The surface this binder covers is a patch of strand, loop and helix on ribosome-recycling factor from Prochlorococcus marinus, with two neighbouring tyrosines, a phenylalanine and several polar groups.

Target sequence: MKEQEIQSSMNKSVEATQRNFNTIRTGRANASLLDRISVEYYGAETPIKSLASIATVDSQTISIQPFDISCLQAIEKAISMSDLGITPNNDGKVIRINVPPLTEERRKEFCKLASKYAEEGKVALRNIRRDAVDKEKKDEKEGLISIDESRDNQLEIQKFTDKYISLIETKLSEKEKEILKV

The starting design is a helical minibinder of 78 residues: PSPREPLFHRIHRLTKRAVGRVLYAAFDGGEISLEEAAEKLERIRRKFGEIMRRLADFEDEDDPEELIRELQDALANL

Predicted starting complex, target first:
């Protein structure tokens, strides 16, 4: 159905906007920071997430407890050699890393970037609306639908547009809260 | 505790046992050549690496027994 096609396109724009938001670092400890770090274990390049329990102790501290203690020094070395730029602290049983917080200036920069992504998403939604309305007007002119039908459909298209713009605004607010959370 | 930790230990035990069987067959049992043993150990290493990479992405809805069965099947087909 044409209405389902329009909503699917608008939802894809919201999803793309969310993916852009996800690229913005919040300055908080997160296990995902370690996703690309691996060590050699039993001859195989093994992600440290498979070799250790990874926990966020607080907003800035990640705790790494190896399942096999023999991996401890290898994991420490891999983190130290990584592009994280963070020096791990090894107490002989657990490795801790302290993620530096974002400065106030950086938080403002990231909020501005989030606002830019949200505006780009809204522009995409407005373009979808414009194309859909133009199609309704063309179908009306060609006699494929009545004037009343065209007007009702255009009002519904606007209603969908407003719904998805509001959804982008909600997601932006959530992202800004995450960025500004100390 | 992490659902990944018990699964890690099961994977480790199964792999270690399979390595031991291959080494015994080559050095103590005389059932396979050193070249055959090297080939089998490489297949174990490759499968172990594959399974461990999947463990890293393991989520709460994933079936841990499915991962273990796949490893067991691969180790049985050496």

Its first helix sets F8 against the target's Y41, L51, F67 and D68, while H12 hydrogen-bonds to target Y41 and Y42. Its second helix runs along the target from Y41 to S50. All structures and binding effects here are computed, and only experiments could confirm them. Each variant is made from the baseline, the best design so far, and compared with it; replacements are always in the binder.

Q: What happens with G49->H + L55->S, both in the second helix?

A: Predicted affinity decreases sharply. G49 had grazed target A44, and L55 had rested on target S50. Histidine may not fit where glycine did, and serine offers less packing surface, but the variant has no reliable placement in which to check either idea.

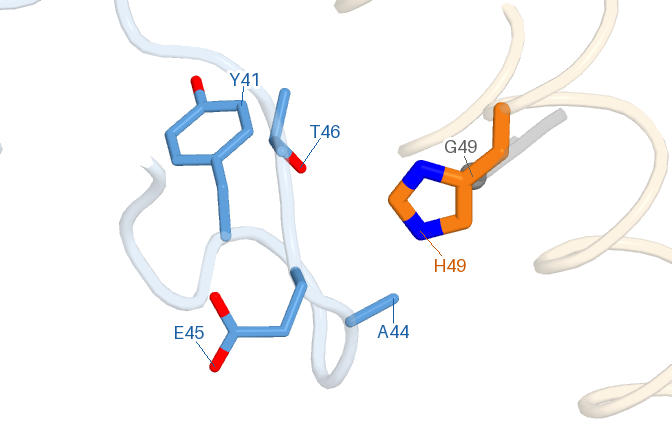
G49->H near target Y41, A44, E45 and T46, with the old residue gray, the new one orange and the target's residues blue. Throughout, dashed lines are the polar contacts of just the one model drawn; the description keeps to bonds found in a majority of the models.

Q: How does E5->Y + H9->M + R45->H + M52->L fare?

A: The modelled interface deteriorates badly, leaving no trustworthy arrangement. E5 and, faintly, H9 had touched target F67. R45 had hydrogen-bonded to the backbone of target G43, and M52 had lain against target T46 and S50. Shorter side chains at 45 and 52 may fail to reach, though no single replacement can be blamed.

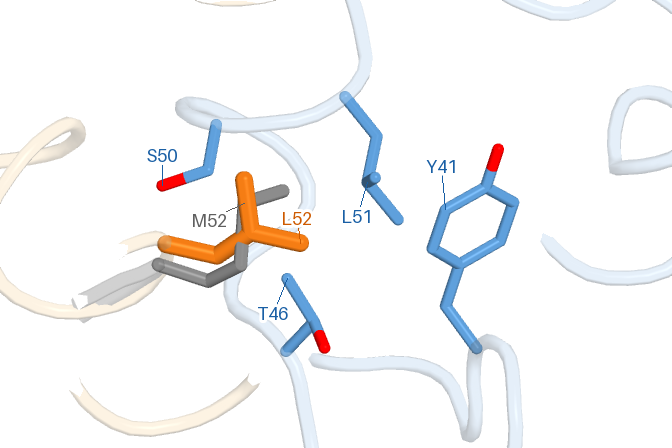
M52->L beside target Y41, T46, S50 and L51.

Q: What about F8->L + H12->Y + T15->L + A56->L?

A: There is a large decrease in predicted affinity, and the binder's position becomes uncertain. These replacements alter F8's broad contact, the hold of H12 and T15 on the target tyrosines, and A56's fit against target P47. Any of them could matter.

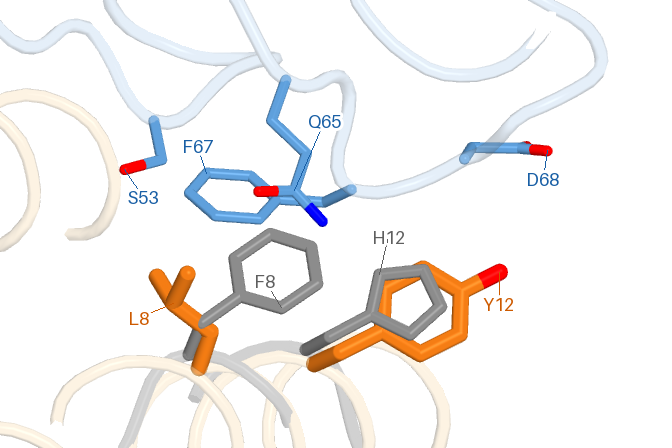
F8->L + H12->Y, with the old binder overlaid on the new placement, near target S53, Q65, F67 and D68.

Q: What does R4->Q + E5->I + H12->L + L55->Q do?

A: Predicted affinity decreases. Q4 and I5 still touch target F67, and Q55 gains a hydrogen bond to target S50. However, R4's bond to the target K49 backbone goes, as do H12's bonds to both tyrosines and A56's to target S50. These losses plausibly outweigh new packing on target Y42 and A44.

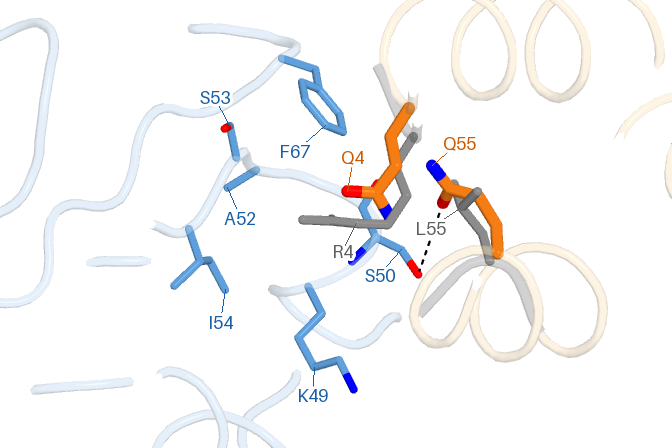
R4->Q + L55->Q with target K49, S50, F67 and nearby residues.

Q: And F8->E + F48->M?

A: The modelled interface deteriorates severely, with no dependable docking. Both original rings had pressed against target Y41. Removing them while putting a charge into F8's largely nonpolar site, beside the target's acidic D68, is probably costly.

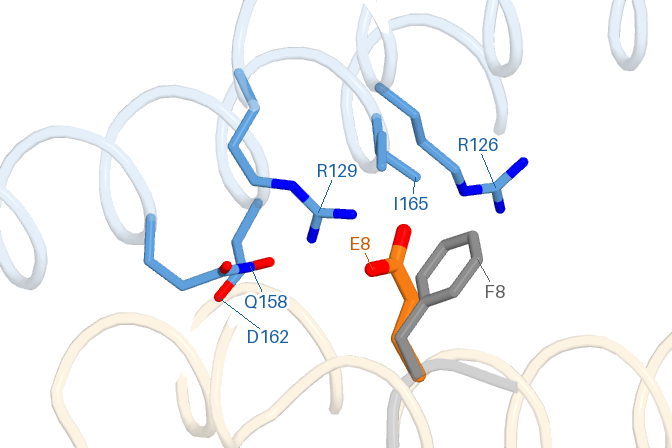
F8->E, with the old binder overlaid on the new placement, near target R126, R129, Q158, D162 and I165.

Q: Where does K16->L + F48->D lead?

A: To a decrease in predicted affinity. The binder is modelled elsewhere, with D48 forming a salt bridge to target K122 but lying near the like-charged E119. L16 only brushes target S115. Aspartate seems a poor substitute for a ring that lay against target Y41 and Y42.

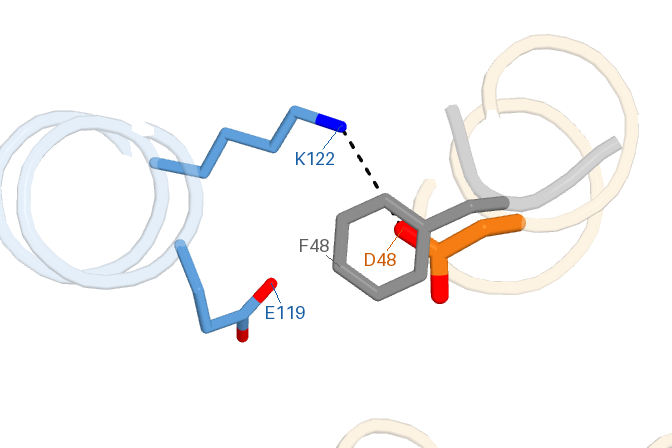
F48->D, with the old binder overlaid on the new placement, near target E119 and K122.

Q: What follows from H12->Q?

A: Predicted affinity increases, and this variant becomes the baseline. Glutamine gives up packing against target Y41 but keeps the hydrogen bonds to both tyrosines and adds one to target D68. Its flexible amide, both donor and acceptor, appears to suit this polar cluster.

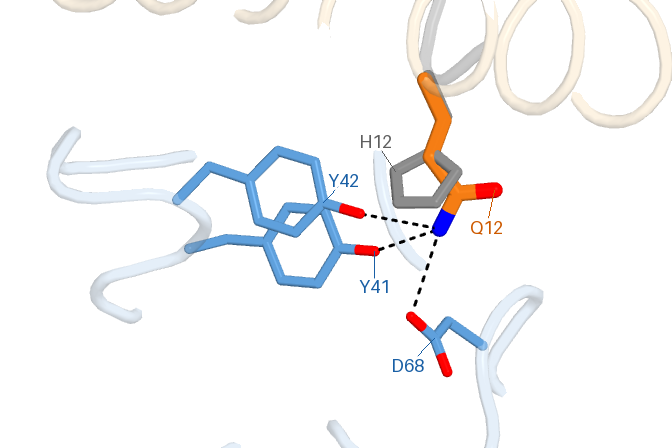
H12->Q among target Y41, Y42 and D68.

Q: What is the effect of L34->E, in the second helix?

A: Predicted affinity is essentially unchanged, so L34 stays. Neither side chain has a lasting contact with the target, and added packing elsewhere, on target A44 and K49, brings no evident benefit.

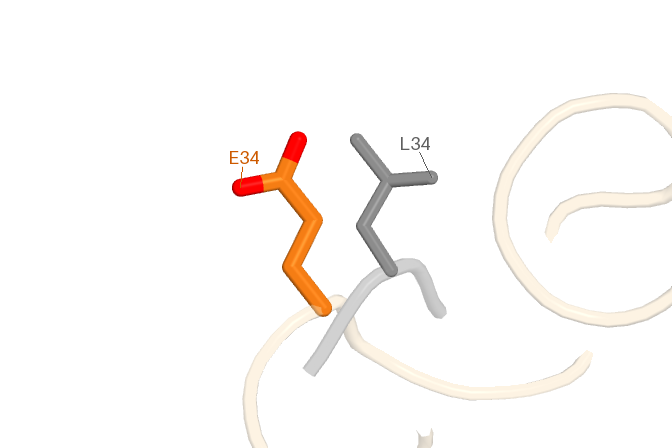
L34->E, with no target residue close enough to draw.

Q: How about P6->T + H9->F, in the first helix?

A: The modelled interface improves slightly, and both replacements join the baseline. Position 6 has no steady target partner, while position 9 lies against target F67 before and after. Phenylalanine may pair better with that ring, but its effect is not isolated. Some contacts also disappear, including Q12's hydrogen bond to target Y42.

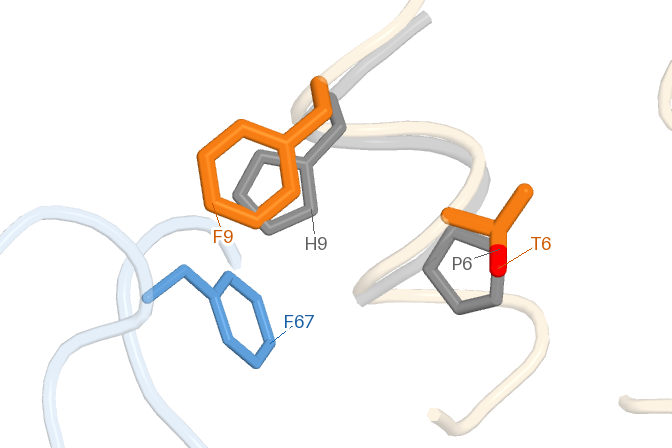
P6->T + H9->F, shown with target F67.

Q: What does T15->I change?

A: Predicted affinity holds about level, and the baseline stands. Threonine had only skimmed target Y42, whereas the more hydrophobic isoleucine packs against it. That closer contact is apparently not enough alone.

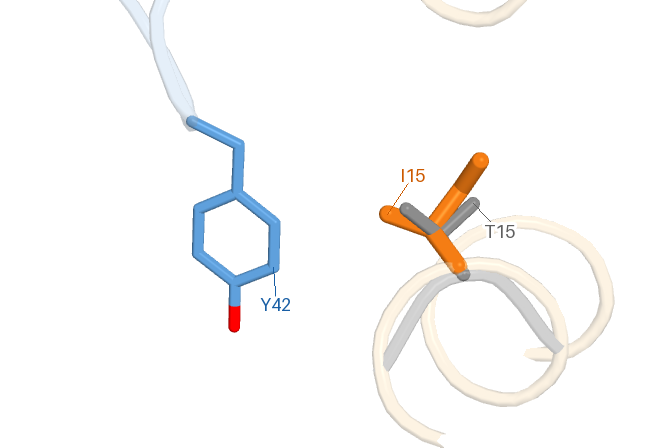
T15->I beside target Y42.

Q: And F48->L?

A: The modelled interface is about as good as before, so F48 remains. Leucine trades target Y41 for A44 and keeps Y42, while binder M52 now reaches Y41. An aromatic ring therefore seems dispensable here.

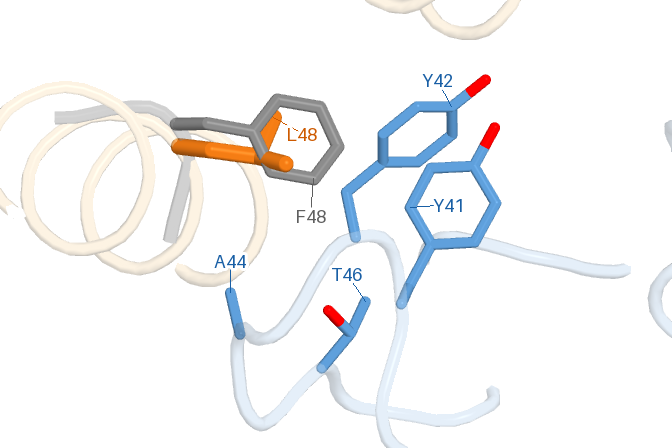
F48->L with target Y41, Y42, A44 and T46.

Q: What comes of K16->M?

A: Little changes in predicted affinity, and K16 is kept. Both side chains lean on target Y42, suggesting that this contact depends on a long chain more than on its charge.

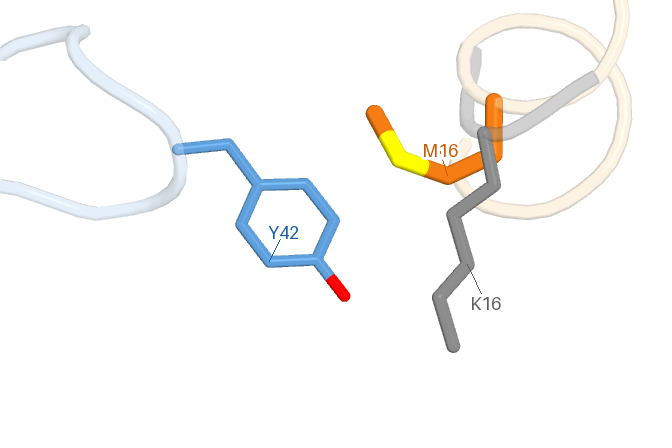
K16->M next to target Y42.

Q: How does K16->R + R53->E compare?

A: Predicted affinity stays much the same, and neither replacement is adopted. R16 adds a hydrogen bond to target Y42, and position 53 still rests on target P47 despite its reversed charge. The effects may be small or may cancel.

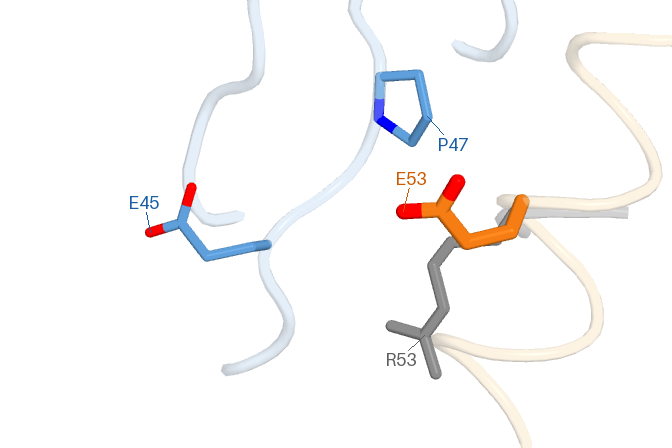
R53->E near target E45 and P47.

Q: What happens with T15->I + V19->I + F48->L + D73->E?

A: The modelled interface improves, and all four enter the baseline. I15 and I19 both pack against target Y42, which T15 only skimmed and V19 did not steadily reach. L48 leaves the tyrosines for target A44, M52 gains target Y41, and Q12 stops packing against Y42. E73, in the third helix, stays off the interface. Because the replacements at 15 and 48 were each neutral alone, the gain may come from I19 or from the combination forming a nonpolar cradle for Y42.

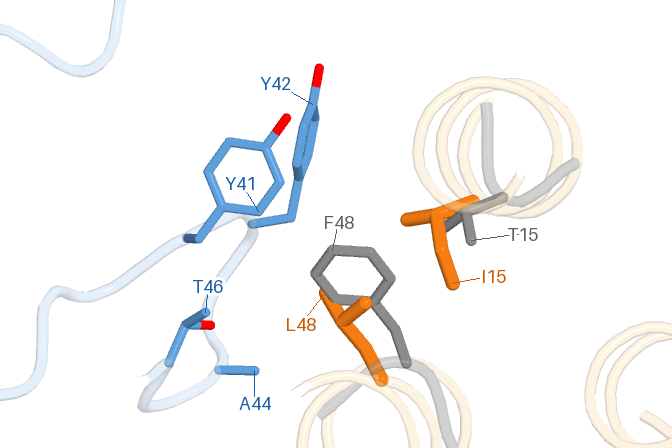
T15->I + F48->L with target Y41, Y42, A44 and T46.

Q: What about F8->L + Q12->N + I19->W + R53->L?

A: Predicted affinity decreases steeply, and no credible complex emerges. Leucine may underfill F8's site, asparagine may be too short to bridge target Y41 and D68, and tryptophan may crowd target Y42. R53 had touched target P47. These contributions cannot be separated.

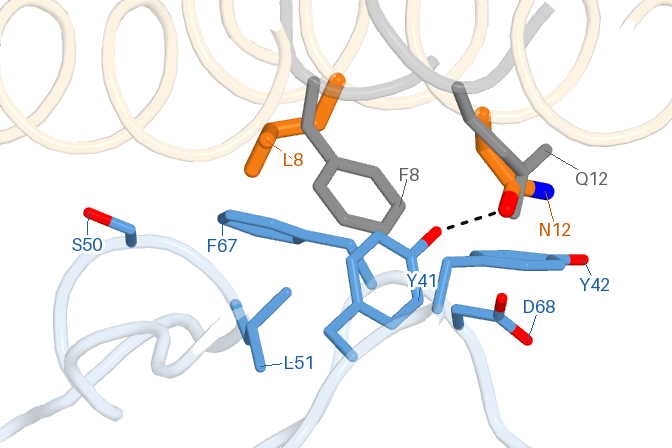
F8->L + Q12->N among target Y41, Y42, S50, L51, F67 and D68.

Q: How does E5->L + F8->Y + I19->F + L48->W fare?

A: The modelled interface deteriorates greatly. The original residues had met the target at F67, the site around Y41, Y42 and A44, respectively. Three larger aromatic side chains may overfill these spaces, but the new placement is too uncertain to tell.

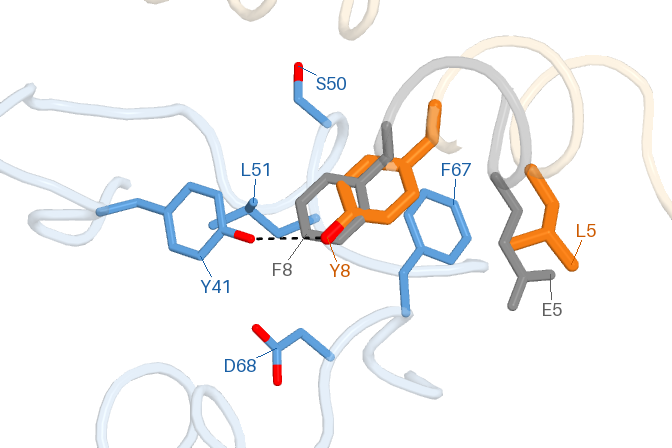
E5->L + F8->Y near target Y41, S50, L51, F67 and D68.

The best design overall carries P6->T + H9->F + H12->Q + T15->I + V19->I + F48->L + D73->E: PSPRETLFFRIQRLIKRAIGRVLYAAFDGGEISLEEAAEKLERIRRKLGEIMRRLADFEDEDDPEELIRELQEALANL

Its predicted affinity is far higher than that of the starting design, although confidence in its modelled interface is only moderate.

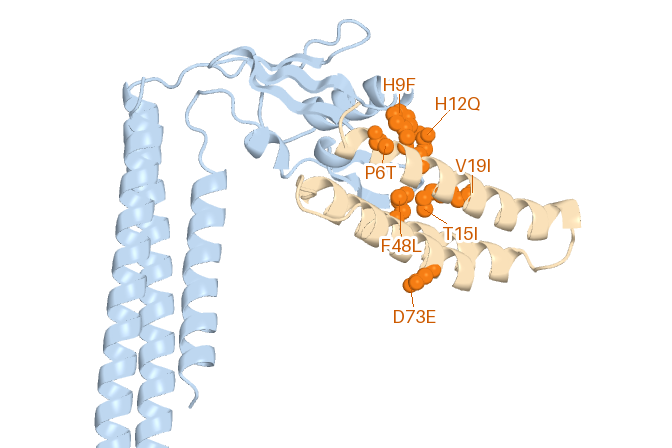
The final complex, with the target pale blue, the binder pale orange and side chains that differ from the start as orange spheres.

For this target, the predictions favor nonpolar packing around a well-placed polar residue. On the binder's first helix, that means phenylalanine at 8 against target Y41, L51, F67 and D68, perhaps another at 9 against F67, and glutamine at 12 bonding to Y41 and D68. Isoleucines at 15 and 19, with a long side chain at 16, cover target Y42. On the second helix, leucine or phenylalanine serves at 48, M52 spans target Y41, T46 and S50, and the backbones of M52 and A56 bond to S50.

The predictions disfavor variants with acidic residues at 8 or 48, or bulky aromatics at 19. Every variant that replaces F8 fares far worse, though always alongside other replacements, so keeping it is the cautious choice.